User: What surface does this antibody Fv cover on its target, a bacterial helix-turn-helix domain protein?

Target: MAKAPENFAETVKEVRQQLGLSQEELAHELGVSFSTINRWENSKTVPFKLARRQFEAFCVRMKEQGKLKHD

Starting Fv: VH: QVQLVQSGAEVKKPGASVKVSCKASGYTFTSYNIHWVRQAPGQGLEWVGWIRPEYGNTFYAQKFRGRVTMTRDTSISTAYMELSRLRSDDTAVYYCARRVKDGFVIAFGYWGRGTLVTVSS VL: QAVLTQPPSVSGAPGQRVTISCTGSSSINLERSRVHWYQQLPGTAPKLLIYGNNKRPSGVPDRFSGSKSGTSASLAITGLQAEDEADYYCQSFEVSVLARVFGGGTQLTVL

Here is the predicted structure of the unmutated complex.
């Protein structure tokens, strides 16, 4: 099972900031709560596999739309 | 105290460019985006885009893509907005703004006083 | 046309209550986006009045309040005063184009 390493928190924050979103706006797009995004960005919780896949799928969609730049 | 101090008024001819500055103080400049909002005389507010000072990346409203460039100099806590190929309908007050600290939302709690850019022949 | 629609003007007598609406178009679903409100006095920069639908920044009197229901948001001003005569803008987020969007503005006249 994949872990949520410390760089996941940094990745979530970086993706949100590249898109110019608030934490609540990102939460809405992912179908999770604001508090979930806040905990992820502050490395307070480890996302379950499904939640991580939802985030990764969102990133793929945003890259396909040209809204998110490659690292 | 958060302050955003903008450069002075500009008069330009059509086809020219203008570069407006916004100097931030009272907070960590690299921690918040600087947004630009304009207002033509007698008209409403129009969002132009933002710059993220930490890395210099930007996002522009569709209407301005290709004509606007936002930059910053983190050593002097200053953001810039340059608008090229000016037209008379670019005459407006140009504001810089920063979001509130509270609430994890993007609401503009801090504003510069605005820079009037007049484009006339 | 307009992403956020506001009435062009509203009016009220001193001491009265007025409301200013802000309605999303098909491109912006206010059920899912927060709404913020700004007051702009003549010749000045906008001032944040309400954020996150209903929160008041420090220094904003409690006679200003915000609410949101469905696809419409509302700014209410009670105990109307002459100094409330200003332009009022709603602002939200259009996710499909990642843009911050202002309503067209409402001119409030105090009779």
């Amino acid at each position: 099972m994949a872990k949520a390493p410390e760089n996941f928190a940094e990745t979530v924050k970086e993706v949100r900031q590249q898109l110019g979103l608030s934490q609540e706006e990102l939460a809405h797009e992912l179908g999770v709560s604001f508090s979930t995004i806040n905990r992820w960005e502050n490395s307070k919780t480890v996302p379950f596999k499904l939640a991580r896949r939802q985030f990764e799928a969102f990133c793929v969609r945003m890259k396909e739309q040209g809204k998110l730049k490659h690292d | 105290q958060v302050q955003l101090v903008q450069s002075g008024a500009e008069v330009k001819k059509p086809g020219a460019s203008v570069k407006v500055s916004c100097k931030a103080s009272g907070y960590t400049f690299t921690s918040y985006n600087i947004h630009w909002v304009r207002q033509a005389p007698g008209q409403g507010l129009e969002w132009v885009g933002w710059i993220r000072p930490e890395y210099g990346n930007t996002f522009y409203a569709q209407k301005f893509r290709g004509r606007v460039t936002m930059t910053r100099d983190t050593s002097i806590s200053t953001a810039y907005m340059e608008l090229s190929r000016l037209r008379s309908d670019d005459t407006a007050v140009y504001y810089c703004a920063r979001r509130v600290k509270d609430g994890f939302v993007i609401a503009f709690g801090y504003w510069g006083r605005g820079t009037l850019v007049t484009v006339s022949s | 046309q307009a992403v956020l629609t506001q009435p062009p003007s509203v009016s009220g007598a001193p001491g009265q209550r007025v409301t200013i609406s802000c309605t999303g178009s098909s491109s912006i679903n206010l059920e899912r986006s927060r709404v913020h409100w700004y007051q702009q006095l003549p010749g000045t920069a906008p001032k944040l009045l309400i954020y996150g639908n209903n929160k008041r920044p420090s220094g904003v009197p409690d006679r200003f309040s915000g609410s949101k229901s469905g696809t419409s948001a509302s700014l209410a001003i009670t105990g109307l005063q002459a100094e409330d005569e200003a332009d009022y803008y709603c602002q939200s987020f259009e996710v499909s184009v990642l843009a911050r969007v202002f309503g067209g503005g409402t001119q409030l006249t105090v009779l």

Model: It covers two helices and the short loop between them, where leucines and a glycine lie among several glutamates. All structures and binding effects described here are a prediction model's output, not laboratory measurements. H: and L: mark the antibody's heavy and light chains, unprefixed residues belong to the target, and numbering is sequential along each chain. The parent is the best design so far.

User: What happens with H:R52->N, L:R32->E and L:S96->R?

Model: H:R52, in CDR-H2, forms a salt bridge with E14 and both packs against and hydrogen-bonds to Q17. L:R32, in CDR-L1, rests on H28, and the backbone of L:S96, in CDR-L3, bonds to K67. Predicted affinity decreases sharply, and no reliable binding pose emerges. Asparagine cannot pair charges with E14, which may contribute, but the three effects cannot be separated.

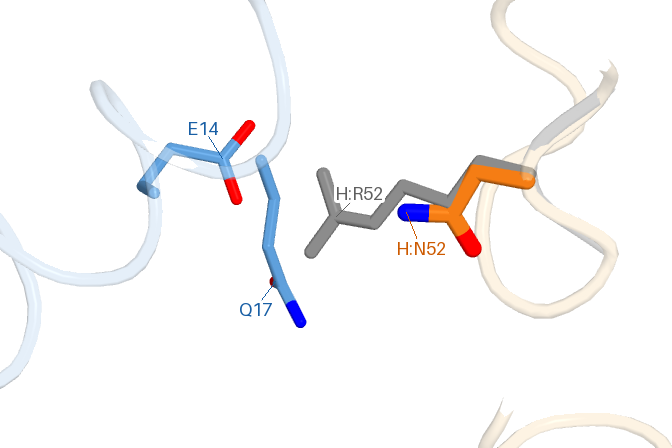
H:R52->N near E14 and Q17, overlaid on the parent's pose, with the old side chain gray, the new one orange and target residues blue. In every panel, a dashed line is a polar contact in that particular model; the description keeps to bonds found in a majority of the models.

User: And L:F93->L with L:R100->N?

Model: Both sit in CDR-L3. L:F93 lies against L21 and E25, while L:R100 hydrogen-bonds to the G20 backbone and forms a salt bridge with E25. This design is far inferior by the score, and its placement is uncertain. Short, neutral asparagine probably cannot do arginine's two jobs, though losing the aromatic ring may also matter.

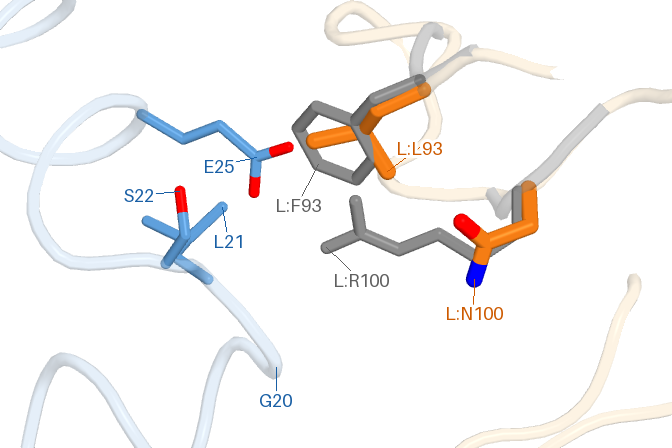
L:F93->L and L:R100->N on the parent's pose, near G20, L21 and E25.

User: What about H:F104->V with L:R100->K?

Model: H:F104, in CDR-H3, packs against F34, and L:R100 links G20 and E25. There is a large decrease in predicted affinity, with no dependable pose. Lysine keeps the charge but lacks arginine's flat group of hydrogen-bond donors, and valine offers F34 less surface. Either could be responsible.

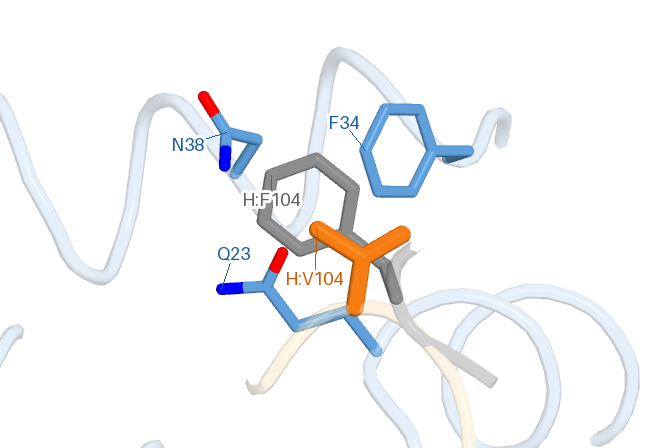
H:F104->V beside Q23, F34 and N38.

User: How do L:F93->Y and L:R100->L fare?

Model: These replace the ring on L21 and E25 and the arginine holding G20 and E25. By the score, the result is far inferior to the parent. Its contacts are unresolved, but leucine's side chain can form neither a salt bridge nor a hydrogen bond, a plausible cost. Tyrosine's added hydroxyl cannot be judged separately.

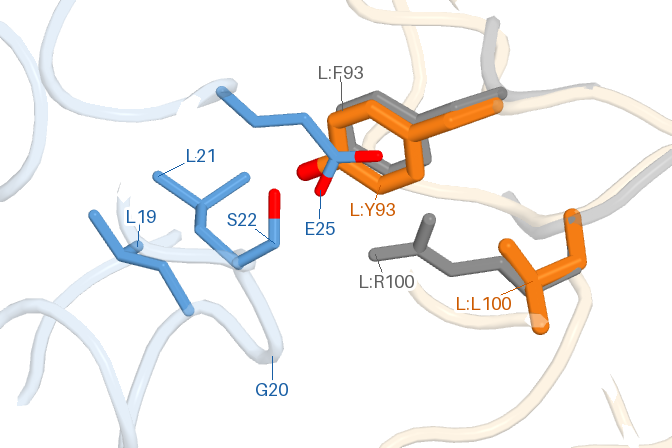
L:F93->Y and L:R100->L on the parent's pose, near G20, L21 and E25.

User: Suppose both become leucine, L:F93->L and L:R100->L?

Model: The same contacts with G20, L21 and E25 are involved. Predicted affinity again decreases steeply, without a trustworthy pose. Hydrocarbon alone seems a poor match for a patch presenting a carboxylate and polar backbone.

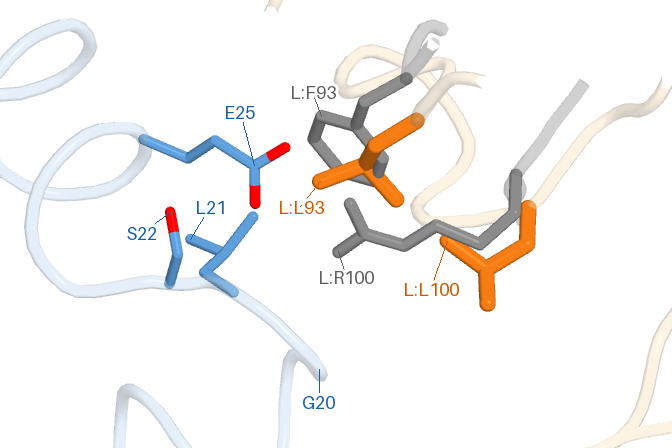
L:F93->L and L:R100->L beside G20, L21, S22 and E25.

User: What do H:I106->L and L:R34->N do?

Model: H:I106, in CDR-H3, sits against L21 and S22. L:R34, in CDR-L1, lies along E24 and forms a salt bridge with it. The design is much inferior by the score and cannot be placed reliably. E24 would lose a positive partner, and leucine's different branching may fit the target's loop less well.

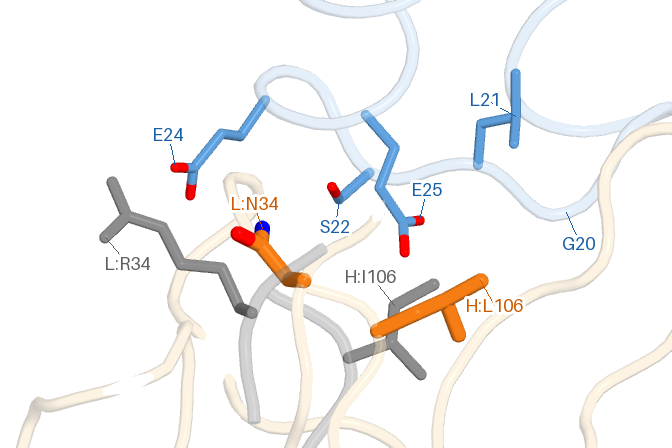
H:I106->L and L:R34->N beside L21, S22 and E24.

User: And L:R34->K with L:R100->L?

Model: These arginines pair with the neighboring E24 and E25, respectively, and L:R100 also bonds to G20. Predicted affinity decreases greatly, leaving the binding geometry unsettled. Losing the arginine at L:100 is a likely contributor, so this says little about lysine at L:34.

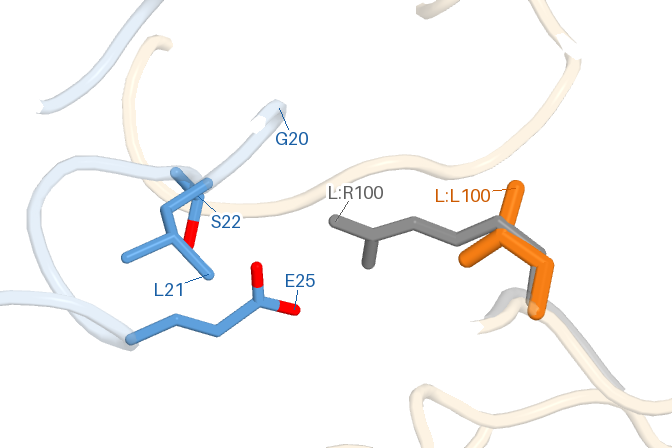
L:R100->L on the parent's pose, near G20 and E25.

User: What comes of H:V105->Q, L:R32->N and L:R100->N?

Model: H:V105, in CDR-H3, only grazes S22 and E24. L:R32 contacts H28, and L:R100 holds G20 and E25. This combination is far inferior by the score, with no credible pose. Asparagine, lysine and leucine at L:100 all accompany large losses, which suggests arginine matters there, although it is never edited alone.

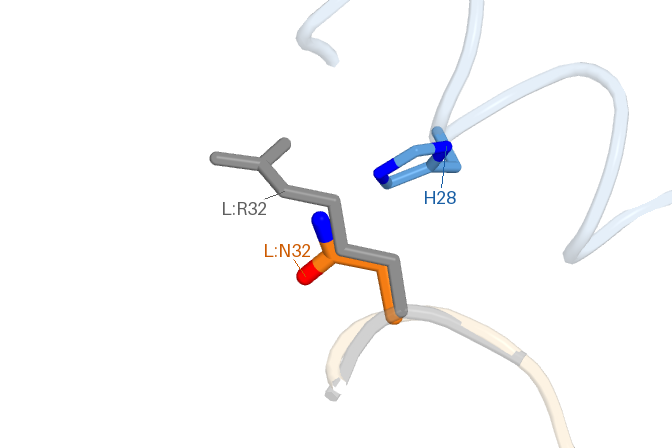
L:R32->N on the parent's pose, next to H28.

User: How about H:I106->T and L:F93->V?

Model: Both original residues touch L21, with H:I106 also meeting S22 and L:F93 meeting E25. A steep decrease in predicted affinity follows. New contacts cannot be assigned, but shrinking both side chains, and making one polar, probably leaves L21 poorly covered.

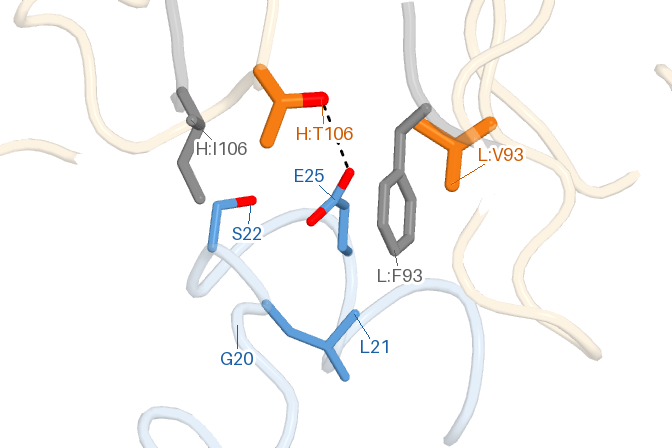
H:I106->T and L:F93->V around L21, S22 and E25.

User: What follows from H:R52->N, H:F104->G and H:V105->I?

Model: H:R52 engages E14 and Q17, H:F104 rests on F34, and H:V105 brushes S22 and E24. The score marks this design as far inferior, and where it would sit is unclear. Glycine leaves no side chain for F34 and may loosen CDR-H3, while asparagine gives up the charge facing E14. Any of these could contribute.

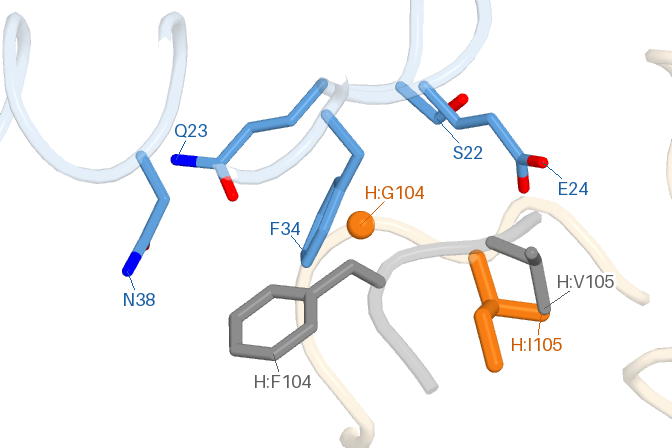
H:F104->G and H:V105->I beside S22, E24 and F34.

User: And H:I106->E with L:V95->S?

Model: H:I106 covers L21 and S22, while L:V95, in CDR-L3, leans on E29. The design is inferior by the score, so the starting Fv remains the parent. The pose is uncertain, but glutamate would bring negative charge to a leucine near E24 and E25, which is probably unfavorable. Serine also offers less nonpolar surface than valine.

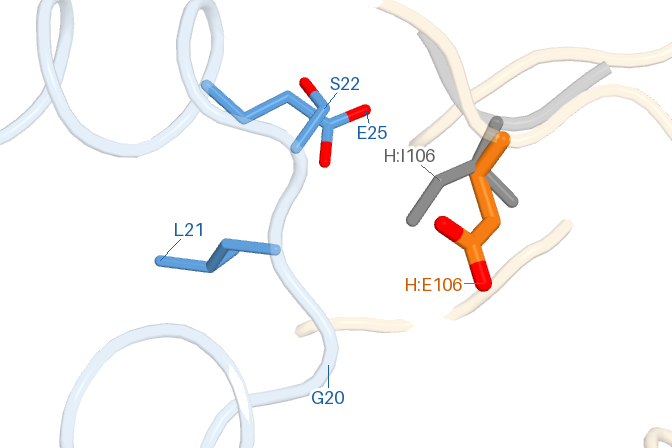
H:I106->E beside G20, L21, S22 and E25.

User: What do H:G103->D and L:L98->W do?

Model: H:G103, in CDR-H3, has no consistent contact with the target. L:L98, in CDR-L3, touches L19 and K67. Predicted affinity increases greatly, and this design becomes the parent, carrying both edits forward.

L:W98 keeps those neighbors, extends to L21, E29 and M62, and hydrogen-bonds to E29. H:D103 forms salt bridges with K13 and R16, lies against R16 and Q23, and shares a backbone-to-backbone hydrogen bond with Q23, though it comes close to the similarly charged E41. Elsewhere, H:W50 now touches L19 and H:N57 bonds to the Q18 backbone, while L:V95 leaves E29 and L:S96 loses its bond to K67. The broad indole probably covers this largely nonpolar patch better than leucine, and aspartate complements a basic patch, but neither edit can take the credit alone.

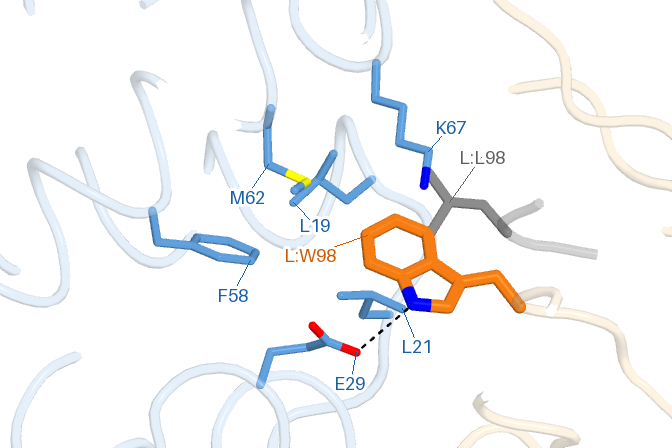
L:L98->W among L19, L21, E29, M62 and K67.

User: How do H:Y55->D, H:I106->L and L:W98->N fare?

Model: H:Y55, in CDR-H2, makes only glancing contact with E14 and K69. H:I106 meets L21 and S22, and L:W98 spans L19, L21, E29, M62 and K67. The result is far inferior to the new parent by the score, with no settled pose. Small, polar asparagine is unlikely to replace the indole's broad contact. Aspartate might also repel E14, and leucine at H:106 again accompanies a loss.

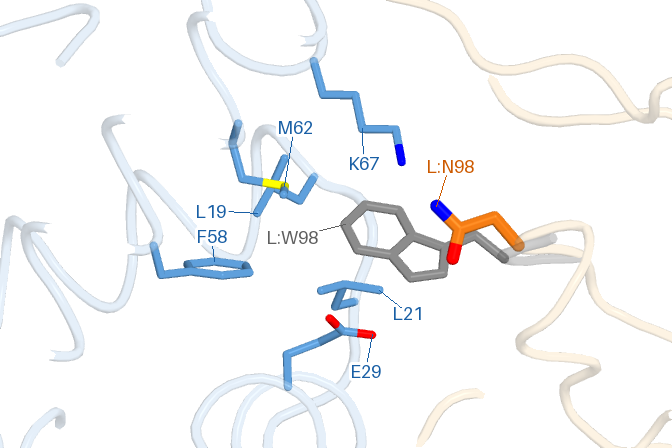
L:W98->N on the parent's pose, near L19, L21, E29, M62 and K67.

User: What about H:N57->D, H:F104->R and L:R32->K?

Model: H:N57, in CDR-H2, hydrogen-bonds to the Q18 backbone. H:F104 rests on F34, and its backbone bonds to S22 and to the backbone of E24. L:R32 lies against H28. This design is superior by the score and becomes the parent, with all three edits kept.

H:R104 retains the S22 bond and the F34 contact, and trades the backbone bond with E24 for a salt bridge. L:K32 bonds to H28 through its own backbone, and H:D57 only skims Q18. L:W98 gains a hydrogen bond to the L19 backbone, H:W50 leaves L19, and H:D103 no longer packs against R16 or sits close to E41. Arginine plausibly suits H:104 because it is long enough to lie against F34 while offering E24 a positive charge, though its share of the gain is not isolated.

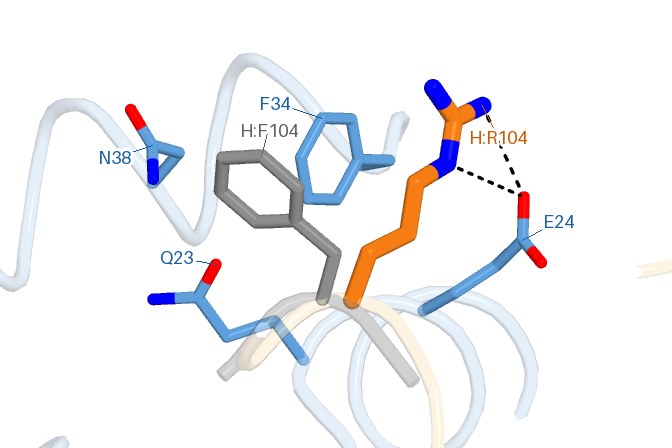
H:F104->R beside Q23, E24 and F34.

User: And H:R104->F with L:W98->E?

Model: H:R104 engages S22, E24 and F34, while L:W98 bonds to the L19 backbone and covers the patch around L21 and M62. Predicted affinity decreases sharply, and the complex cannot be modelled with confidence. Phenylalanine at H:104 is tolerated in earlier parents, so suspicion falls mainly on glutamate, which would put a negative charge among nonpolar residues and beside E29.

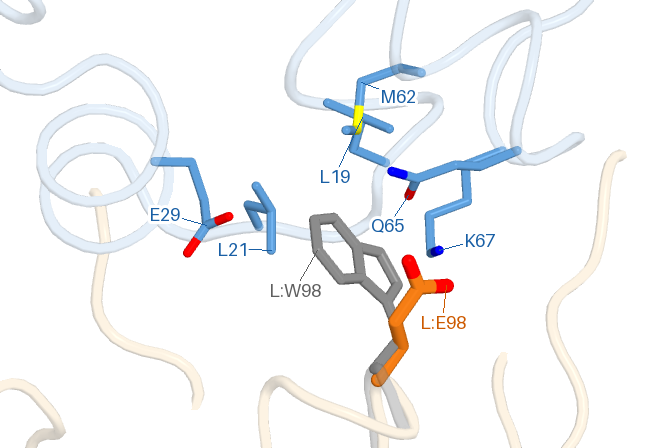
L:W98->E on the parent's pose, near L19, L21, E29, M62 and K67.

User: What happens with H:R104->P and L:W98->V?

Model: These replace the same arginine on S22, E24 and F34 and the tryptophan on L19, L21, E29, M62 and K67. By the score, the design is far inferior, so the parent stands. H:P104 still meets S22 and F34 but has no salt bridge with E24. L:V98 reaches only L21 and K67, and H:D103 loses its packing and backbone bond with Q23. New contacts of H:W50 with L19, H:F59 with K67 and L:K32 with H28 apparently do not compensate. Valine seems too small for its patch, and proline may reshape CDR-H3 as well as removing a charge.

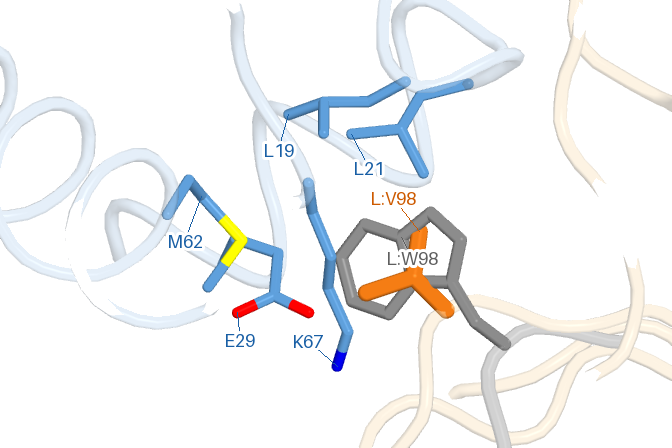
L:W98->V beside L19, L21, E29, M62 and K67.

User: Which design is best overall?

Model: It is the one carrying H:N57->D, H:G103->D, H:F104->R, L:R32->K and L:L98->W. It is far superior to the starting Fv by the score, and its interface is predicted with confidence.

Final Fv: VH: QVQLVQSGAEVKKPGASVKVSCKASGYTFTSYNIHWVRQAPGQGLEWVGWIRPEYGDTFYAQKFRGRVTMTRDTSISTAYMELSRLRSDDTAVYYCARRVKDDRVIAFGYWGRGTLVTVSS VL: QAVLTQPPSVSGAPGQRVTISCTGSSSINLEKSRVHWYQQLPGTAPKLLIYGNNKRPSGVPDRFSGSKSGTSASLAITGLQAEDEADYYCQSFEVSVWARVFGGGTQLTVL

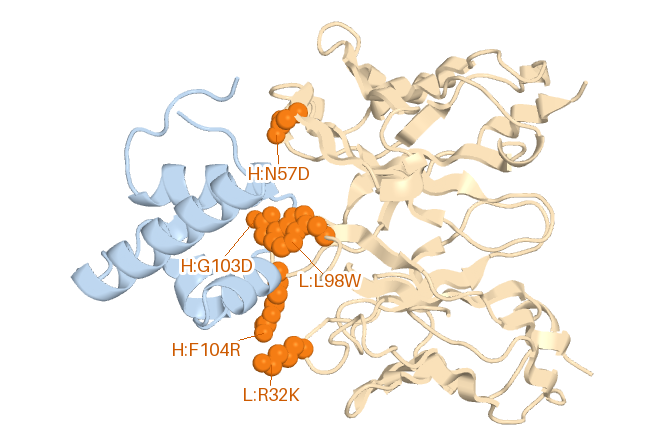
The whole final complex, with the target pale blue, the binder pale orange and side chains that differ from the start as orange spheres.

User: What does this target want from a binder?

Model: The predictions favor nonpolar cover around L19, G20 and L21, surrounded by complementary charges. That cover comes from H:W50, H:I106, L:F93 and a large aromatic at L:98, where tryptophan also reaches M62. Arginines answer the glutamates: H:R52 at E14, L:R34 and H:R104 at E24, and L:R100 at E25 and the G20 backbone. Aspartate is favored at H:103, against Q23 and near the basic K13 and R16.

The predictions disfavor replacing L:R100, even with lysine, removing the other arginines that face glutamates, putting small or polar residues at L:98, and making H:106 polar or acidic. Because every design combines edits, these preferences are inferences from the overall pattern.